# Recognition of a DUF995 protein by a minibinder

The target was a DUF995 domain-containing protein from a Gammaproteobacteria bacterium.

Target sequence: MLKTVTVSIFTVALFSTAMQTAWADTALSGNEIKQVISGNTAVGHRPKKASKEYLTKSILIQTYFKVNNQLVERGLDARGSPFPAHGSWRVKKNKLCFTYSDSIRKSGKEMCRKVIRKDDGTYEILRKGKVKRVWKEILPGNPHNLE

Starting binder sequence: MEELEKLDFVSSETYEVSGGASITVYYSEKNQVVVELKTSEGVFFFNDRGQAIGASDDDSIKVEDIEVDKDNVPMTEDQVESLMLWILDRFDID

The predicted pose of the binder on its target:
């Protein structure tokens, strides 16, 4: 009853052409992404891995998305010591794309992500359906003075 | 002005990560570290601040050749795990 199986079976709660995606979750449009992040600081972390034989923790990551399409990011270790990063961001269609300028890779690779707003007010940042980051909070401005 | 030194490593730990990559932490006797990330694109070395300090695409650079800032400091196990996670995030590796 609850689950869709095959046919156009939809939960009794609604009939929708928006199919089986989570009812409370919303994939943000490009304009919505800009509204959320431009000039603001996302506070998040990597999702925990399920495997206990690999790295099992997450780190806090803070990203200030400047209105001029630059970004300043830092990871914080268990004692609050920062790992800094700098780069740029843009919205491309309905994805957040960013490049880190302090990578030692030959030319820094642009990475693009879907942004999903969850019903609990958090965001999931996805690559090909896999959550790469969770934003727990969007802070107005740059309250942590990231440079 | 930075003063650089080579560390004498006494142990290491290697983790297989996604995409066929591996990450190795080399430890000195005092728990100072250098981190190596091997990927299909090359081998990369990082200091205790997550800064890249060496790279090669043909294995020509070895960890024994890596020089770190003399103020490279001992790290706890939790700090090392955070450092590894940060490095993996930079390379988009789960």
């Amino acid at each position: 009853m609850l689950k869709t199986v095959t046919v156009s079976i939809f939960t009794v709660a609604l009939f929708s052409t928006a199919m089986q995606t989570a009812w409370a979750d919303t994939a943000l449009s490009g304009n919505e992404i800009k509204q959320v992040i431009s000039g603001n600081t996302a506070v998040g972390h990597r999702p925990k891995k399920a495997s206990k034989e690999y790295l099992t923790k997450s780190i806090l990551i803070q990203t200030y998305f400047k209105v001029n399409n630059q970004l300043v990011e830092r990871g914080l270790d268990a004692r609050g010591s920062p790992f800094p990063a700098h780069g740029s961001w843009r919205v491309k269609k309905n994805k957040l794309c960013f490049t880190y300028s302090d990578s030692i890779r030959k030319s820094g690779k642009e990475m693009c992500r879907k942004v999903i707003r969850k019903d609990d007010g958090t965001y999931e940042i996805l690559r090909k359906g896999k959550v790469k980051r969770v934003w727990k909070e969007i802070l107005p401005g740059n309250p942590h003075n990231l440079e | 002005m930075e003063e650089l030194e080579k560390l004498d490593f006494v142990s290491s730990e290697t983790y297989e990560v996604s995409g066929g990559a591996s990450i190795t932490v080399y430890y000195s006797e005092k728990n100072q570290v250098v981190v190596e990330l091997k990927t299909s694109e090359g081998v990369f070395f990082f200091n205790d601040r997550g800064q890249a300090i060496g790279a090669s695409d043909d294995d020509s650079i070895k960890v024994e050749d890596i020089e770190v800032d003399k103020d490279n400091v001992p790290m706890t196990e939790d700090q090392v795990e955070s450092l590894m996670l940060w490095i993996l995030d930079r390379f988009d590796i789960d």

All structures and outcomes described here were predicted by computation, and none was measured in an experiment.

## The C-terminal part of the helix and the tail

The first candidate carried F91H, at the end of the binder's interface helix, and underperformed the starting design in silico. Phe91 had rested against target Arg105. Histidine kept that contact and added hydrogen bonds to target Ser103 and, through its own backbone, to Arg105. The extra bonds did not explain the decline; perhaps a polar ring cost more to withdraw from water than they repaid. The starting design remained the incumbent, the best design so far.

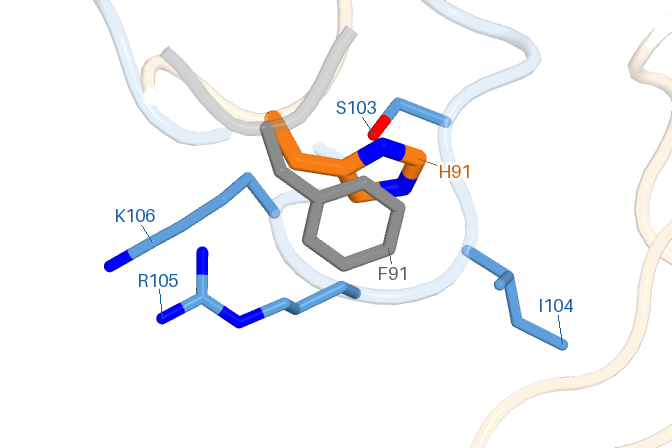
F91H is shown with the old side chain in gray, the new one in orange, and target Ser103, Ile104, Arg105 and Lys106 in blue. These views use one predicted model apiece and draw its polar contacts as dashes; the text goes by what most predictions agree on, which may be fewer bonds.

The mutation L88A, a turn earlier in the helix, underperformed by a wide margin. Leu88 had only grazed target Arg46 and Leu55, yet with alanine the binder could not be placed reliably on the target. The leucine may have supported the binder's own fold, a role that its sparse target contacts would not reveal.

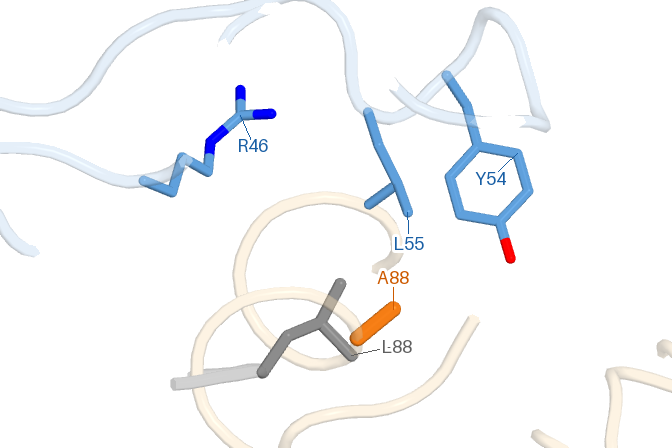
The L88A site appears with target Arg46, Tyr54 and Leu55.

Lengthening the neighboring acid with D89E left performance in silico essentially unchanged. Like aspartate, glutamate lay against target Arg46 and formed salt bridges with Arg46 and Arg133. It also reached target Ile61 and no longer sat near the like charge of Glu73, while binder Arg90 switched its salt bridge from target Glu73 to Asp102. Either acid apparently suited the target's arginines, and the mutation was not kept.

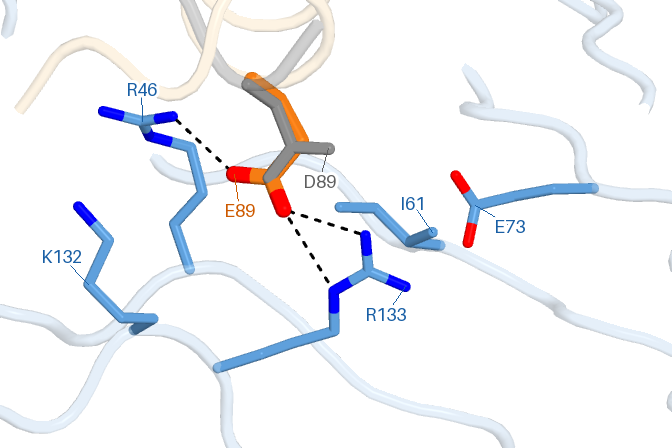
D89E is drawn among target Arg46, Ile61, Glu73, Lys132 and Arg133.

With D92W, in the tail following the helix, the candidate greatly underperformed the incumbent. Asp92 had touched target Met111 and formed salt bridges with Arg113, Arg127 and Lys132. The tryptophan variant yielded no dependable model of the complex. A bulky, neutral ring was probably a poor replacement for a small carboxylate surrounded by positive charges.

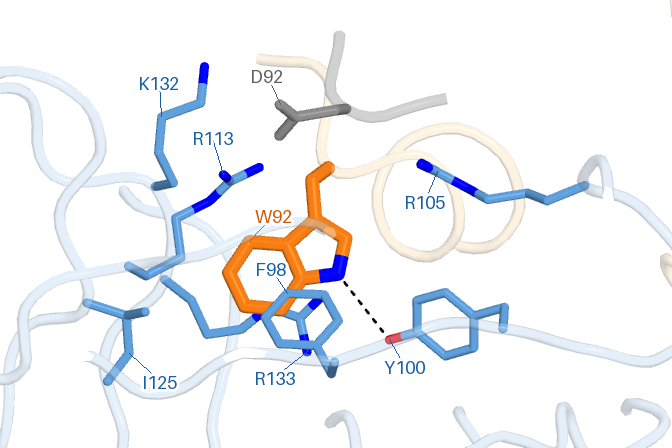
D92W is shown with nearby target residues, including Phe98, Tyr100, Arg113, Lys132 and Arg133.

At the same position, D92E performed about as well as the incumbent. Glutamate preserved the salt bridges to target Arg113 and Arg127, exchanged the one to Lys132 for a backbone hydrogen bond, and lost contact with Met111. Some packing elsewhere also lapsed. Retaining the negative charge seemed to matter more than retaining the exact geometry, but with nothing gained, Asp92 stayed.

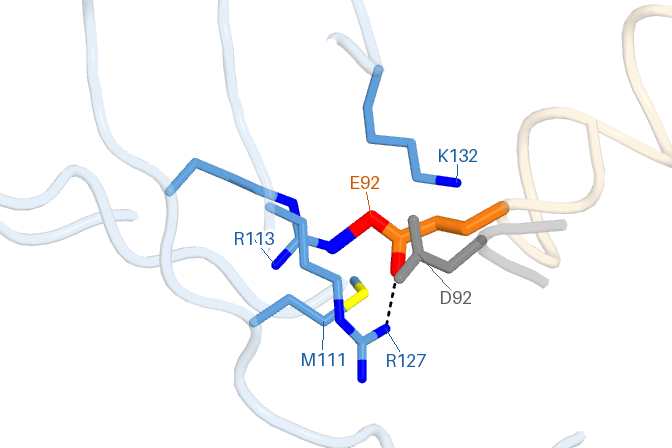
The view of D92E includes target Met111, Arg113, Arg127 and Lys132.

## The helix face and its neighboring loops

In the middle of the helix, W86I underperformed in silico. Tryptophan had spread across the target's strands, covering Ile59, Arg74, Gly75, Phe83, Pro84 and Ala85, whereas isoleucine reached only Asp77 and Phe83. The binder shifted: its Asp48 and Asp69 gained salt bridges to target Arg79, but its Asp78, Gln79 and Glu81 lost polar links to target Lys57, Asp77 and Thr56, respectively. The broad indole ring probably seated the helix in a way that a smaller, branched side chain could not.

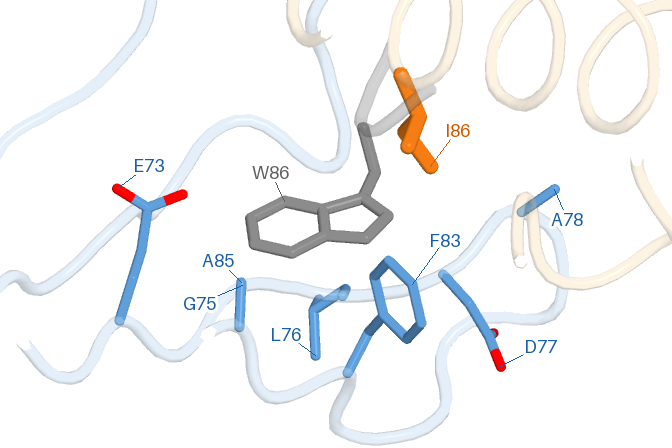
W86I appears beside target residues including Glu73, Gly75, Asp77, Phe83 and Ala85.

The mutation Q51I, in a binder loop, outperformed the incumbent in silico. Neither glutamine nor isoleucine made a persistent target contact in this comparison, although binder Arg49 now leaned on target Phe83 and binder Gln79 on target Asp77. The benefit may have been indirect, with isoleucine settling the loop, but the contacts left the cause uncertain. Q51I was carried forward in the new incumbent.

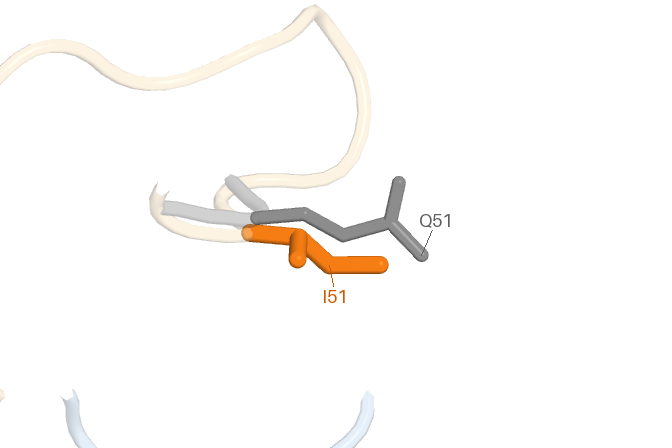
The Q51I site is shown with no target residue near enough to be drawn.

Introduced on the Q51I background, F91H underperformed severely. Histidine again kept phenylalanine's contact with target Arg105 and added hydrogen bonds to Ser103 and Arg105. Binder Arg90 moved from target Glu73 toward Asp102 and Ala85, and binder Gln79 lost its new packing against target Asp77. The results on both backgrounds suggested that the nonpolar ring was worth more here than added hydrogen bonds.

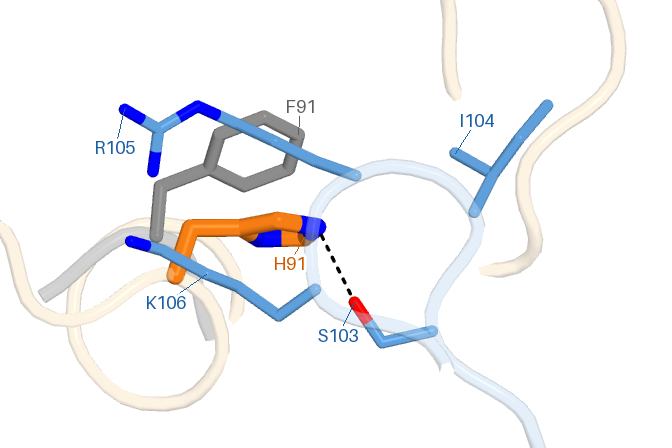
F91H on the Q51I background is drawn with target Ser103, Ile104, Arg105 and Lys106.

The candidate with L85S, on the helix face, underperformed the incumbent by a large margin. Leucine had nestled against target Lys57, Ser58 and Ile59. Serine instead formed hydrogen bonds to target Arg46 and the backbone of Lys57, and the packing gained with Q51I disappeared. A small hydroxyl group presumably could not replace the buried nonpolar surface, and serine is also less favorable in a helix.

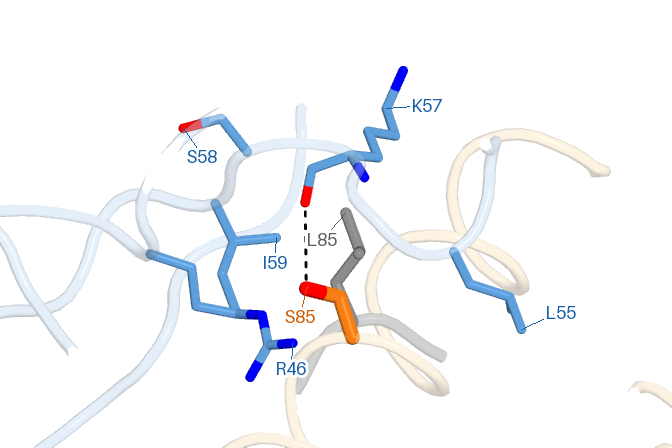
L85S is shown against target Arg46, Leu55, Lys57, Ser58 and Ile59.

Near the start of the helix, Q79S underperformed in silico. Serine retained glutamine's hydrogen bond to target Asp77 but gave up its packing against Asp77 and Arg79. Binder Arg49 also lost its contacts with target Pro82 and Phe83, while new contacts formed around target Tyr100 and Ile104. The length of glutamine therefore seemed useful in addition to its polar tip.

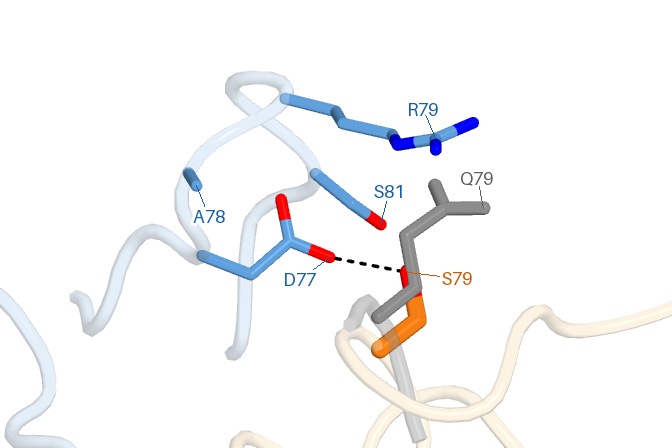
The Q79S close-up includes target Asp77, Ala78, Arg79 and Ser81.

A turn farther along, S82F greatly underperformed the incumbent. Serine had fitted against target Asp77 and Phe83 while hydrogen bonding to the backbone of Ala78. Phenylalanine touched more of the target, adding Lys57 and Ile59, but could not make that bond. Binder Gln79 lost its hydrogen bond to target Asp77, and binder Arg49 let go of target Pro82 and Phe83. The ring likely crowded a site better suited to a small polar residue.

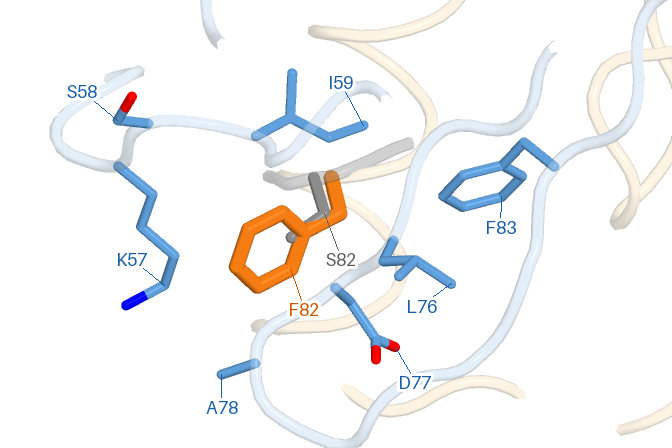
S82F is drawn among target residues including Lys57, Ile59, Asp77, Ala78 and Phe83.

With T76D, in the loop leading into the helix, the candidate outperformed the incumbent in silico. Threonine had made no lasting target contact, whereas aspartate formed a salt bridge with target Arg79. At the far end of the interface, binder Asp94 gained a backbone hydrogen bond to target Lys52. The new charge pair plausibly helped because it displaced no existing target contact. The design with Q51I and T76D became the incumbent.

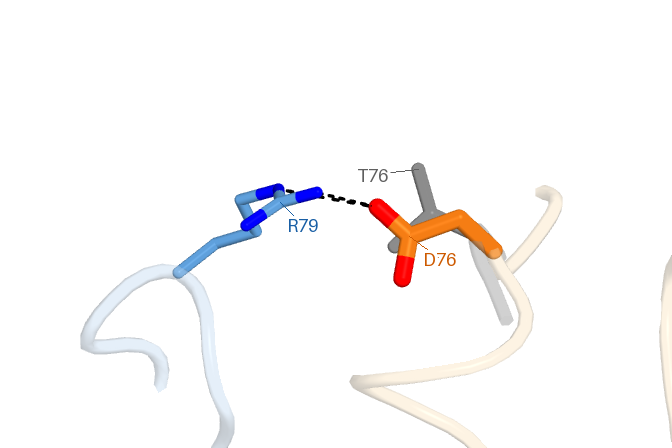
T76D is shown alongside target Arg79.

## Along the target's basic surfaces

Shortening a helix acid with E81D produced a candidate that underperformed heavily. Glu81 had lain along target Leu55 and Lys57 and hydrogen bonded to the backbone of Thr56 and Lys57. Aspartate replaced all this with a salt bridge to Lys57, and binder Met84 lost contact with target Leu55. Since the charge was unchanged, the likely requirement was enough reach to meet the backbone of the target loop.

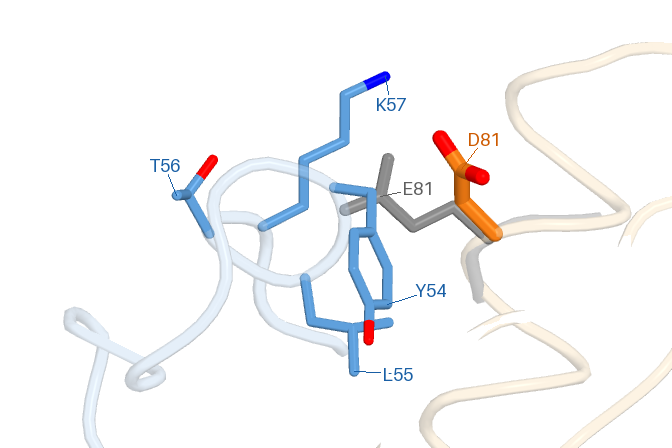
E81D appears next to target Tyr54, Leu55, Thr56 and Lys57.

In the tail, D92I underperformed the incumbent by a wide margin in silico. Aspartate had paired with target Arg113, Arg127 and Lys132, but with isoleucine no trustworthy arrangement of the complex emerged. Isoleucine is much smaller than tryptophan, so their similar outcomes pointed toward the missing charge more than toward bulk alone.

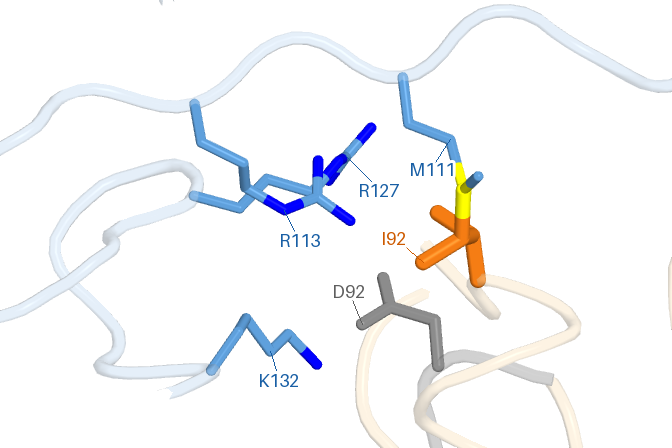
D92I is drawn with target Met111, Arg113, Arg127 and Lys132.

The helix mutation L88E also underperformed severely. Leucine had made only glancing contact with target Arg46 and Leu55, and although an acid might have paired with that arginine, the binder's placement became uncertain. Together with L88A, this suggested a need for a sizable hydrophobic side chain, perhaps to hold the helix against the rest of the binder.

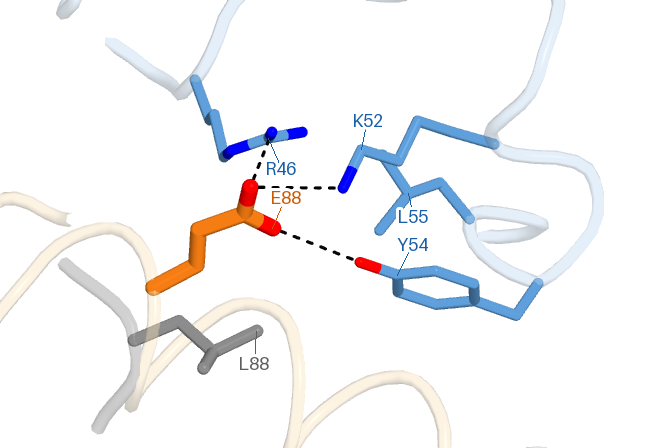
The L88E site is shown with target Arg46, Lys52, Tyr54 and Leu55.

At the start of the helix, D78Y greatly underperformed in silico. Aspartate's salt bridge with target Lys57 gave way to tyrosine packing against Tyr54 and Lys57. The bridge from binder Asp76 to target Arg79 vanished too, as did binder Glu81's hydrogen bond to the backbone of target Lys57. The added packing, including contacts at target Ile104, apparently did not compensate for the disturbed polar network.

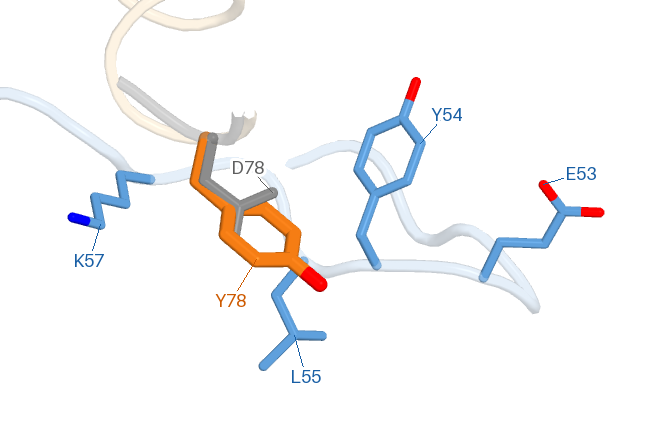
D78Y is shown with the old binder laid onto the new pose, beside target Glu53, Tyr54, Leu55 and Lys57.

The candidate carrying D92Q in the tail underperformed the incumbent by a large margin. Where aspartate had bridged to target Arg113, Arg127 and Lys132, glutamine left the complex without a reliably predicted structure. Glutamine resembles the previously tolerated glutamate in size and can form hydrogen bonds, but it is neutral. This was the clearest indication that the site needed a negative charge.

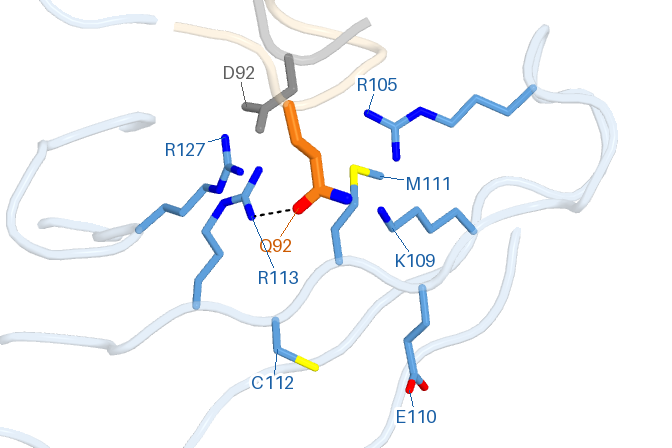
D92Q appears with target residues including Arg105, Lys109, Met111, Arg113 and Arg127.

## The interface as a whole

The best design combined Q51I and T76D, and it far outperformed the starting design in silico. Its interface was predicted with confidence. In this model, binder Ile51 rested against target Pro84, a possible contribution that had not appeared consistently when the mutation was introduced.

Final binder sequence: MEELEKLDFVSSETYEVSGGASITVYYSEKNQVVVELKTSEGVFFFNDRGIAIGASDDDSIKVEDIEVDKDNVPMDEDQVESLMLWILDRFDID

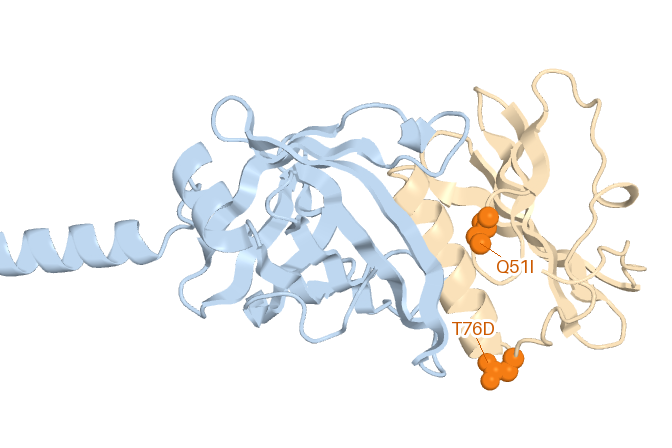
The whole final complex is shown with the target in pale blue, the binder in pale orange, and the side chains changed by Q51I and T76D as orange spheres.

The predictions favored a binder helix with a hydrophobic center: Leu85 against target residues 57 to 59, the broad ring of Trp86 across the target's strands, and Leu88 in an apparently supporting role. They also preferred phenylalanine to histidine at binder position 91, and isoleucine to glutamine at loop position 51.

Around that center, they favored acids facing the target's basic residues. Binder Asp76 and Asp78 met target Arg79 and Lys57, respectively. Either aspartate or glutamate served at binder position 89, facing target Arg46 and Arg133, and at position 92, facing the cluster around target Arg113 and Arg127. Elsewhere on the binder, size appeared more critical, with Glu81 reaching the target's backbone, Gln79 lying along target Asp77, and the small Ser82 fitting beside target Ala78.

The predictions disfavored neutralizing binder positions 78 or 92, shrinking the central hydrophobic residues or making them polar, shortening positions 79 or 81, and placing a large ring at 82. New contacts obtained at the expense of established ones tended to bring no benefit. The favored mutations lay in flanking loops, where they left the main interactions of the helix in place.